Scientist: The target is a bacterial type II toxin-antitoxin system RelE/ParE family toxin: MYKLVVTELAHQDLDSIISYIAIQLANPTAASDFLYEVDKCYSYLKSNPEMYSKCNYSRLEKEDYHKAVIKNYILVYKVDESNKTVIVLRFFYGAREYAKLL

The starting nanobody, numbered sequentially along its chain, is: QVQLVESGGGMVQPGGSLRLSCAASGFIFLIYYMSWVRRAPGKGPEWVSTISNFRSDTSYADSVKGRFTISRDNAKNTLYLQMNSLKPEDTALYYCARDLSEGDLEYIDHWGQGTQVTVSS

This is the structural model for those sequences.
Amino acid sequence: MYKLVVTELAHQDLDSIISYIAIQLANPTAASDFLYEVDKCYSYLKSNPEMYSKCNYSRLEKEDYHKAVIKNYILVYKVDESNKTVIVLRFFYGAREYAKLL
Amino acid sequence: QVQLVESGGGMVQPGGSLRLSCAASGFIFLIYYMSWVRRAPGKGPEWVSTISNFRSDTSYADSVKGRFTISRDNAKNTLYLQMNSLKPEDTALYYCARDLSEGDLEYIDHWGQGTQVTVSS
């Protein structure tokens, strides 16, 4: 089992996503469903962090970053094998937002 | 404006039970892992227990495993610690903690003020 770390930036991203779904789209049920899927993804990452594909962009691939798709969002993470830790870095809406980090 | 307010501490005899509560406000409680950490007299902080945002994962320090139960009520933004079979060694100031990880103290970004638990005959 790997230890999970969710960075402060990743939490800020989640805050923004949940506020958008629950408040702007007026859909708190969908916001809860999304967080349930995030929690499931966290469990999978702790069990098998190599389960999801590596990022294709050169800078993210160089840093050995991975991505997982959750509904219309992308979770970006890295694996620190020496400490047996999965580090969730960011959440983005779709591939367009994720590409801007390069 | 993140606030974590603990309650439910007190004095109890060995073998007794207490239930700690932590009221959270100023942030979206549901997206954070939450932890209990304790500080015994003359000692540094010791991680006690962590719970995931939807309660799917719980973890405990070996010293409390089987005796303590962490839980959360996401509708009430409240974290709990049910402490059974209390021992004198459990005497400590108990803190509610907002955790970016799973009980690694360096990843706790907010602490409550603590509630005192005293176990003595």
């Amino acid at each position: 089992m790997y230890k999970l770390v969710v960075t402060e930036l990743a939490h800020q991203d989640l805050d923004s996503i949940i506020s958008y779904i629950a408040i702007q789209l007026a859909n708190p049920t969908a916001a809860s469903d999304f967080l349930y899927e995030v929690d499931k993804c966290y469990s999978y990452l702790k069990s098998n962090p190599e389960m999801y594909s590596k990022c294709n962009y050169s800078r993210l691939e160089k840093e050995d970053y991975h991505k997982a798709v959750i509904k219309n969002y992308i979770l970006v993470y890295k694996v620190d094998e020496s400490n047996k830790t999965v580090i969730v870095l960011r959440f983005f809406y779709g591939a367009r937002e994720y590409a801007k980090l390069l | 404006q993140v606030q974590l307010v603990e309650s439910g501490g007190g004095m109890v005899q060995p073998g007794g039970s207490l239930r700690l509560s932590c009221a959270a406000s100023g942030f979206i409680f549901l997206i954070y892992y939450m932890s209990w950490v304790r500080r015994a007299p003359g000692k540094g902080p010791e991680w006690v227990s962590t719970i995931s945002n939807f309660r799917s994962d719980t973890s405990y320090a070996d010293s409390v495993k089987g005796r303590f139960t962490i839980s959360r009520d996401n509708a009430k933004n409240t974290l709990y610690l049910q402490m059974n079979s209390l021992k004198p060694e459990d005497t400590a100031l108990y803190y509610c903690a907002r955790d970016l990880s799973e009980g690694d103290l360096e990843y706790i970004d907010h602490w409550g003020q603590g509630t005192q638990v005293t176990v003595s005959s």

All structures and binding effects here are inferred by computation, not observed.

Is the binder weaker or stronger with N53P?

Colleague: Stronger, by prediction, so this becomes the working design. In CDR2, N53 only grazes target D39, and proline makes no lasting contact. Elsewhere, binder R55 and R98 gain salt bridges to target D39 and E8, while binder L30 and I31 lose some packing. Proline may act indirectly, by restricting the loop's shape.

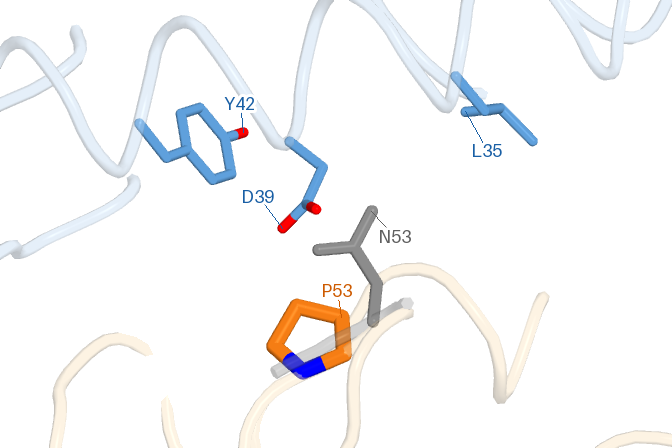
N53P, with the old side chain gray, the new one orange, and target L35, D39 and Y42 blue. In every panel, a dashed line is a polar contact in that particular model; only those that persist from model to model count as bonds in the text.

Scientist: Is binding preserved, improved or reduced following I28N?

Colleague: Greatly improved in the predictions, and the mutation is kept. This CDR1 isoleucine rests against target D15. Asparagine holds that contact and adds a hydrogen bond, while binder I31 regains its packing on D15. A polar amide probably suits the carboxylate better than a hydrocarbon does.

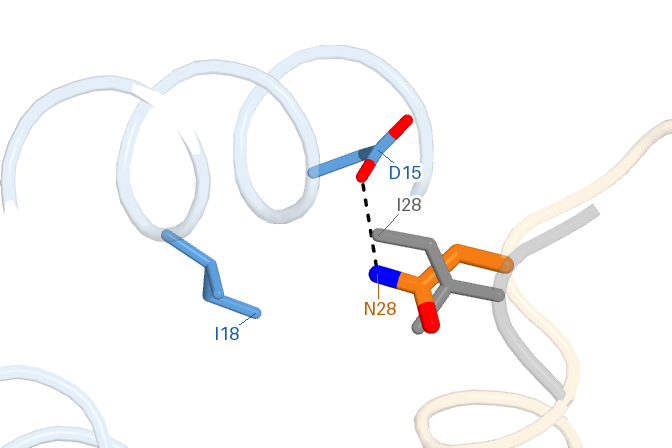
I28N beside target D15 and I18.

Scientist: Where does Y32G stand relative to the working design?

Colleague: Far behind, as computed. Y32 in CDR1 lies against target H11, and glycine removes the ring altogether. No reliable binding arrangement emerges, so blaming the missing ring is an inference.

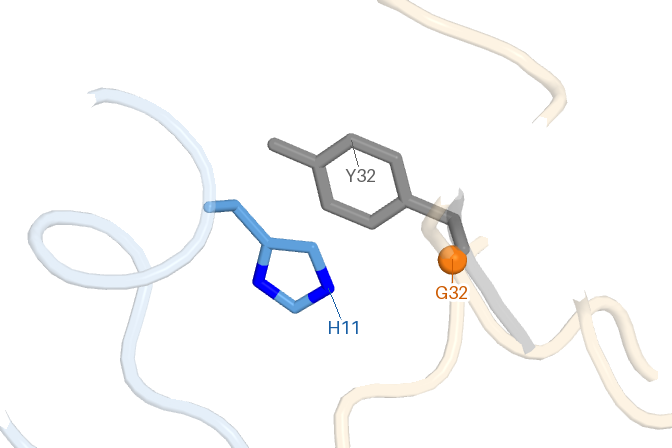
Y32G laid onto the earlier design's pose, with target H11.

Scientist: Does I31V+S101D improve or worsen binding?

Colleague: It is predicted to worsen it sharply. I31 in CDR1 touches target H11, L14 and D15, with a backbone hydrogen bond to H11. S101 in CDR3 bonds to the backbone of target L4 and touches V5. The variant cannot be placed with confidence, and either the shorter side chain or the new charge could be responsible.

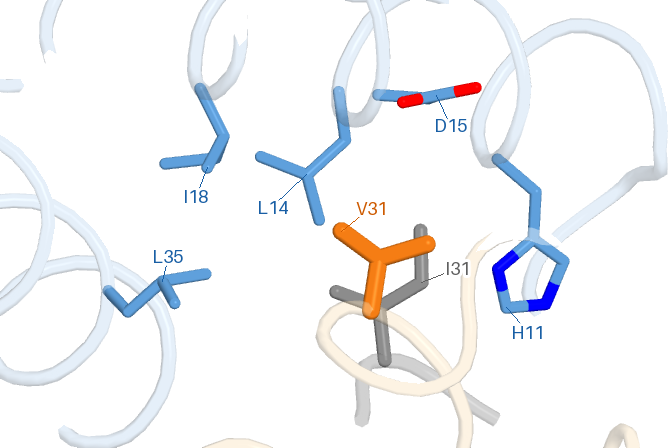
I31V among target H11, L14, D15, I18 and L35.

Scientist: What is your verdict on L100M+E102D: help, hindrance or neither?

Colleague: A predicted help, and both CDR3 mutations join the working design. Methionine keeps the backbone pairing with target V6 and adds packing on E8 and H11. Aspartate retains glutamate's salt bridge to target K46 and hydrogen bond to L4, adding packing on both and a backbone pairing with L4, in a strand.

Elsewhere, binder L30, Y33 and S52 gain contacts with target L35, Y42 and D39, respectively, while the binder's I31 backbone bond and R55 and R98 salt bridges disappear. This design alone cannot divide the credit.

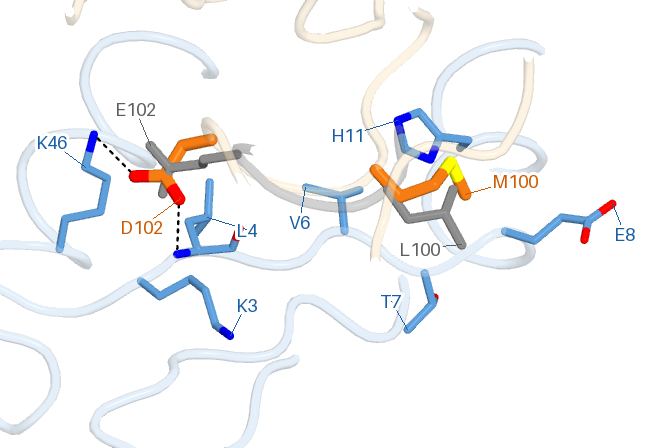
L100M+E102D with target L4, V6, E8, H11 and K46.

Scientist: Is Y107E likely to harm binding?

Colleague: No, it is expected to be neutral, and the working design keeps tyrosine. Both residues lean on target V5 from CDR3, so that contact apparently does not require a ring.

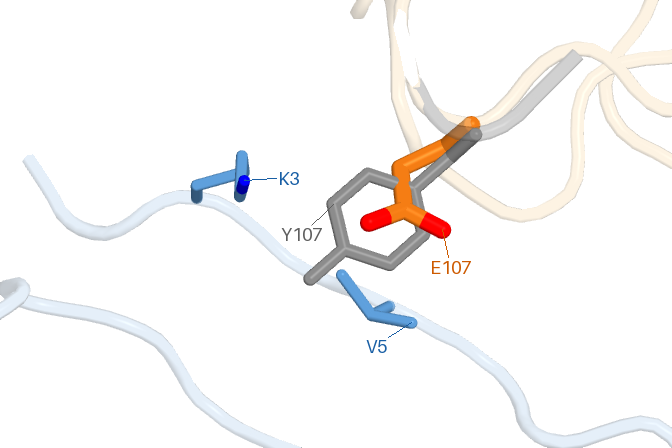
Y107E near target K3 and V5.

Scientist: Weaker or stronger with Y32Q?

Colleague: Much weaker, as modelled. Glutamine still touches target H11 and even adds a hydrogen bond to it, so the contacts do not explain the drop. Taken with Y32G, it suggests that tyrosine's broad aromatic surface matters, perhaps against the histidine or in supporting CDR1.

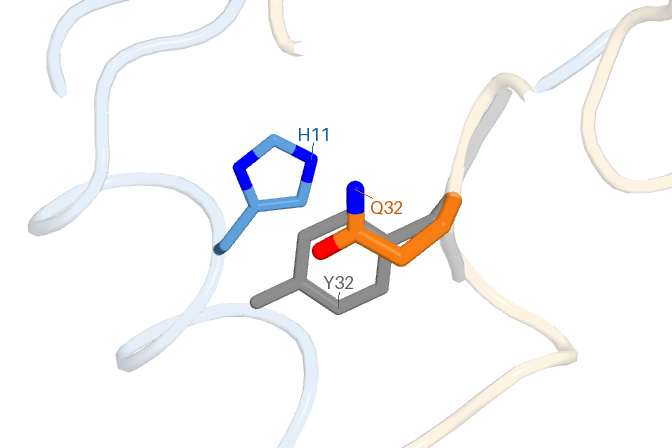
Y32Q beside target H11.

Scientist: Does S56G preserve, improve or reduce binding?

Colleague: It preserves predicted binding, but is not adopted. S56 in CDR2 hydrogen-bonds to target D39 through both side chain and backbone, whereas glycine hardly reaches it. Binder F54 also loses its packing on D39, and binder D57 its salt bridge to target K46. However, binder R55 settles against target Y36, D39 and K40, which may compensate.

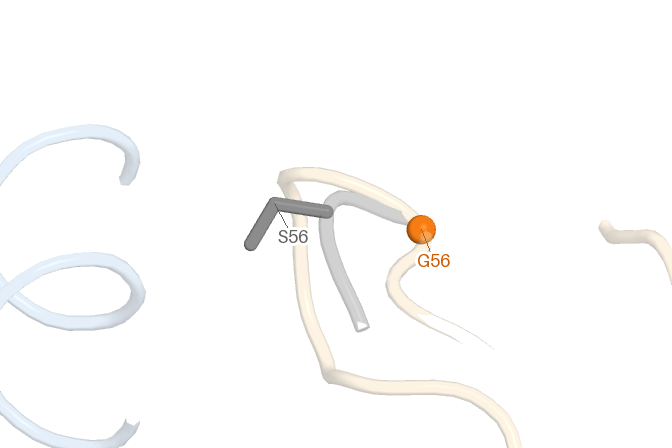
S56G, with the old binder laid onto the new pose.

Scientist: Where does D57Q stand against the working design?

Colleague: Level in the predictions, so D57 stays. This CDR2 position trades its salt bridge with target K46 for hydrogen bonds to K46 and the D39 backbone, plus contact with S43. Neutral polar contacts seem able to replace the charge pair.

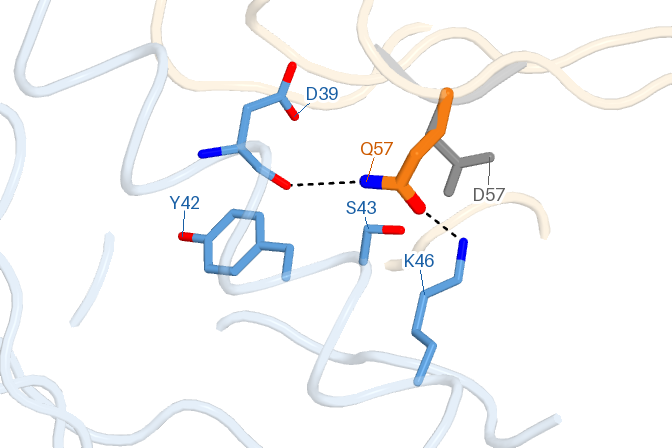
D57Q with target D39, Y42, S43 and K46.

Scientist: Can you tell me whether N28R+S101E improves or worsens binding?

Colleague: It worsens computed binding greatly, leaving no dependable pose. Binder N28 and S101 hydrogen-bond to target D15 and the L4 backbone, respectively. Longer, charged replacements may not fit, even though arginine could in principle pair with D15, but their effects cannot be separated here.

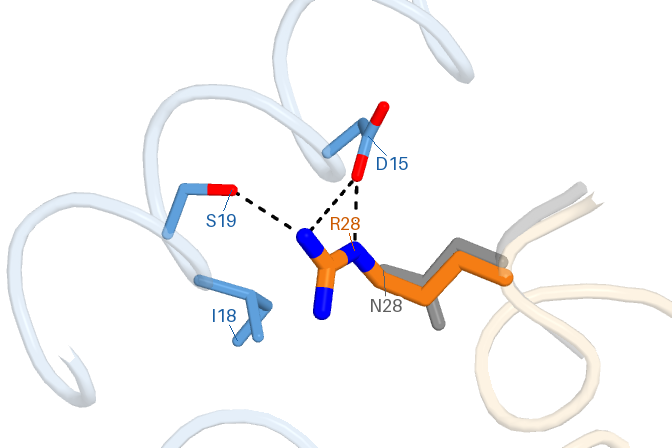
N28R near target D15, I18 and S19.

Scientist: Is D102E a help, a hindrance or neither?

Colleague: A large predicted hindrance. Glutamate keeps the salt bridge to target K46 and a hydrogen bond to L4, but loses the backbone pairing and packing with L4. The backbones of binder F54, R55 and S56 also release target D39. This reversal isolates position 102: the shorter aspartate probably lets CDR3 sit close to the strand while CDR2 stays seated on the helix.

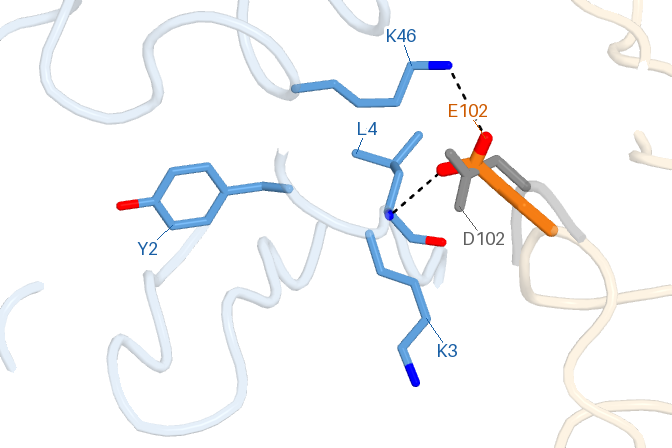
D102E with target Y2, K3, L4 and K46.

Scientist: Is I31H+F54K likely to be harmful?

Colleague: Yes, severely, by prediction. Histidine adds hydrogen bonds to target H11 and D15 where isoleucine only packs, but binder N28 loses its own bond to D15. In CDR2, lysine keeps much of phenylalanine's contact with target L35, Y36 and D39, and hydrogen-bonds to S32. Both mutations put polar groups beside target leucines, which may be costly, though neither can be blamed individually.

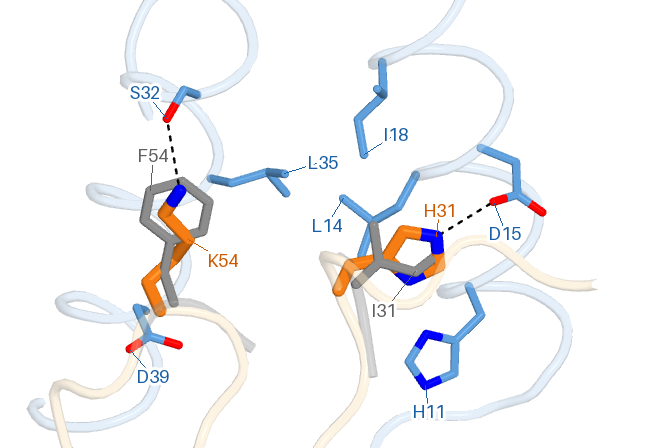
I31H+F54K with target H11, L14, D15, S32, L35 and D39.

Scientist: Is the binder weaker or stronger with R55Y?

Colleague: Neither, as modelled, so arginine remains. Both residues bond to target D39 through their CDR2 backbone, which may explain why the side chain matters little.

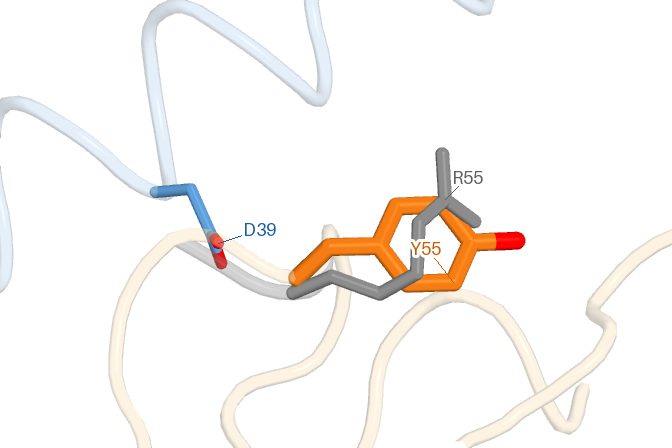
R55Y beside target D39.

Scientist: Is binding preserved, improved or reduced after S101R?

Colleague: Heavily reduced in the predictions, with no trustworthy placement of the binder. Serine's small hydroxyl bonds to the backbone of target L4, and arginine probably cannot fit the same way. That makes position 101 a plausible contributor in the S101D and S101E designs too.

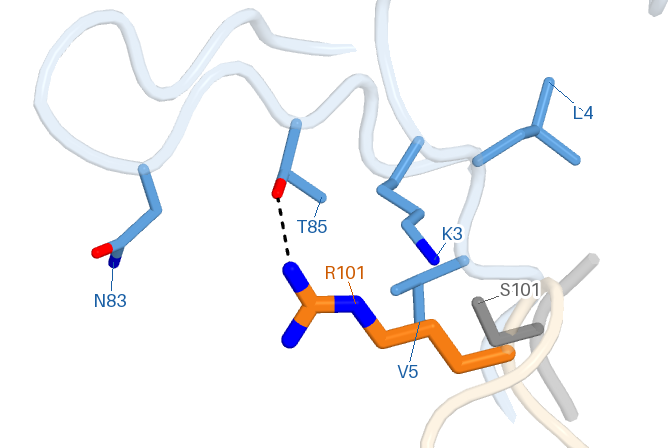
S101R with target K3, L4, V5, N83 and T85.

Scientist: How does S52R stand relative to the working design?

Colleague: Behind it in computed binding. S52 in CDR2 hydrogen-bonds to target D39. Arginine forms a salt bridge there and bonds to the D39 backbone and S43. However, binder Y33 leaves target Y42, and binder F54 shifts from target S32 and Y36 toward L14, V38 and Y42. The added bulk may disturb neighbouring packing more than the new bonds repay.

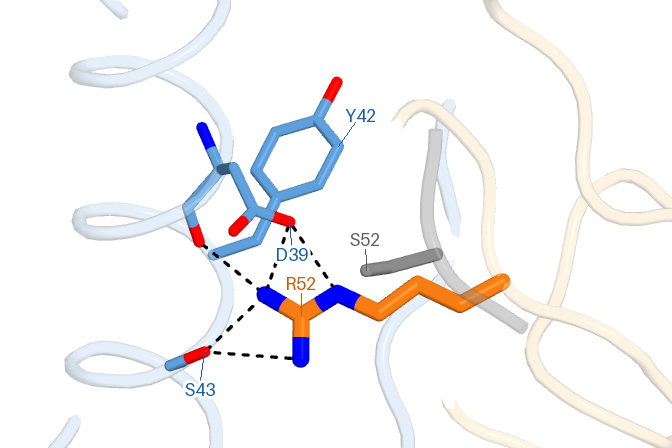
S52R near target D39, Y42 and S43.

Scientist: Does L30N improve or worsen binding?

Colleague: Neither; the prediction looks neutral, and leucine stays. L30 in CDR1 rests on target L35, which asparagine only brushes, so this hydrophobic contact seems dispensable.

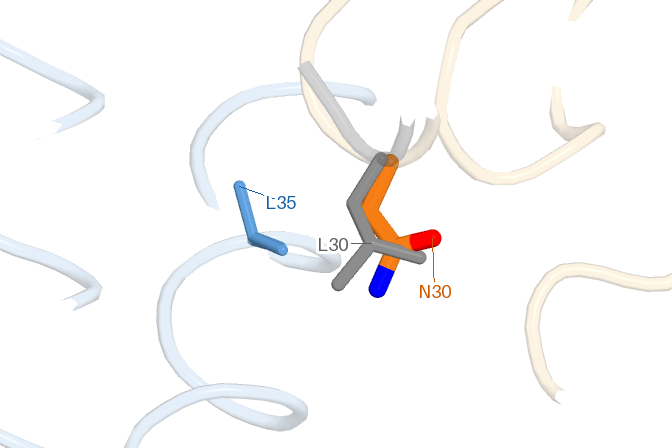
L30N beside target L35.

Scientist: What is your verdict on S56G+M100L: help, hindrance or neither?

Colleague: Neither, by prediction, so the working design is unchanged. Glycine again gives up the bonds to target D39, with the same CDR2 rearrangement. Leucine keeps the backbone pairing with target V6 but loses methionine's packing on E8 and H11. Since S56G alone is also neutral, methionine probably adds little, pointing to E102D as the main contributor in L100M+E102D.

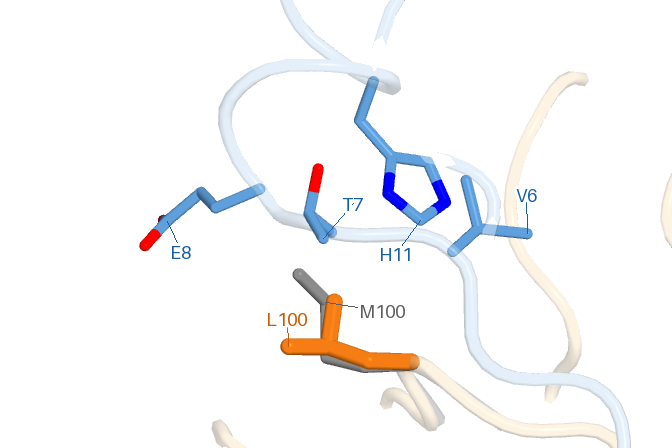
M100L with target V6, T7, E8 and H11.

Scientist: Which design is best overall?

Colleague: The one carrying I28N+N53P+L100M+E102D. It is predicted to bind far better than the start, with a confidently modelled interface: QVQLVESGGGMVQPGGSLRLSCAASGFNFLIYYMSWVRRAPGKGPEWVSTISPFRSDTSYADSVKGRFTISRDNAKNTLYLQMNSLKPEDTALYYCARDMSDGDLEYIDHWGQGTQVTVSS

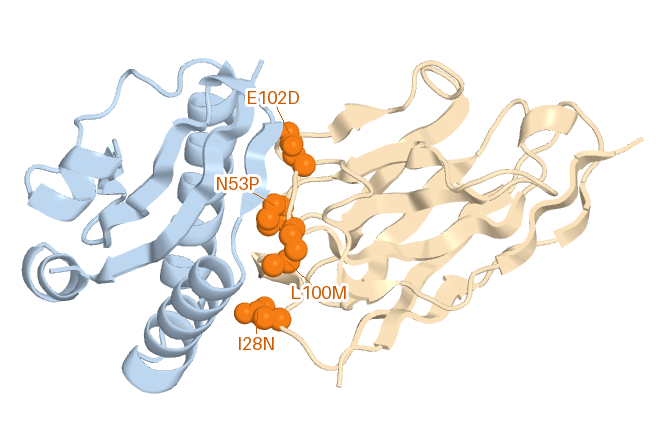
The final complex, with the target pale blue, the binder pale orange, and side chains that differ from the start as orange spheres.

Scientist: What does this target want from a binder?

Colleague: The predictions favor a CDR3 lying close along the target's K3 to V6 strand. That means backbone pairing from binder position 100, with methionine or leucine, a small serine at 101, and a short aspartate at 102 engaging target L4 and K46. Binder D104 pairs with target K3, though its importance is untested.

Against the helix bearing target H11 and D15, they favor a polar asparagine at binder 28 and an aromatic tyrosine at 32. Around target D39, they favor a small hydrogen-bonding residue at binder 52, followed by proline. The binder's hydrophobic I31 and F54 look worth keeping, although that evidence comes from paired mutations.

Binder positions 30, 55, 56, 57 and 107 tolerate the substitutions tried. The predictions argue against bulky charged residues at 52 or 101, lengthening the acid at 102, and removing the ring at 32, even when the replacement offers an extra hydrogen bond.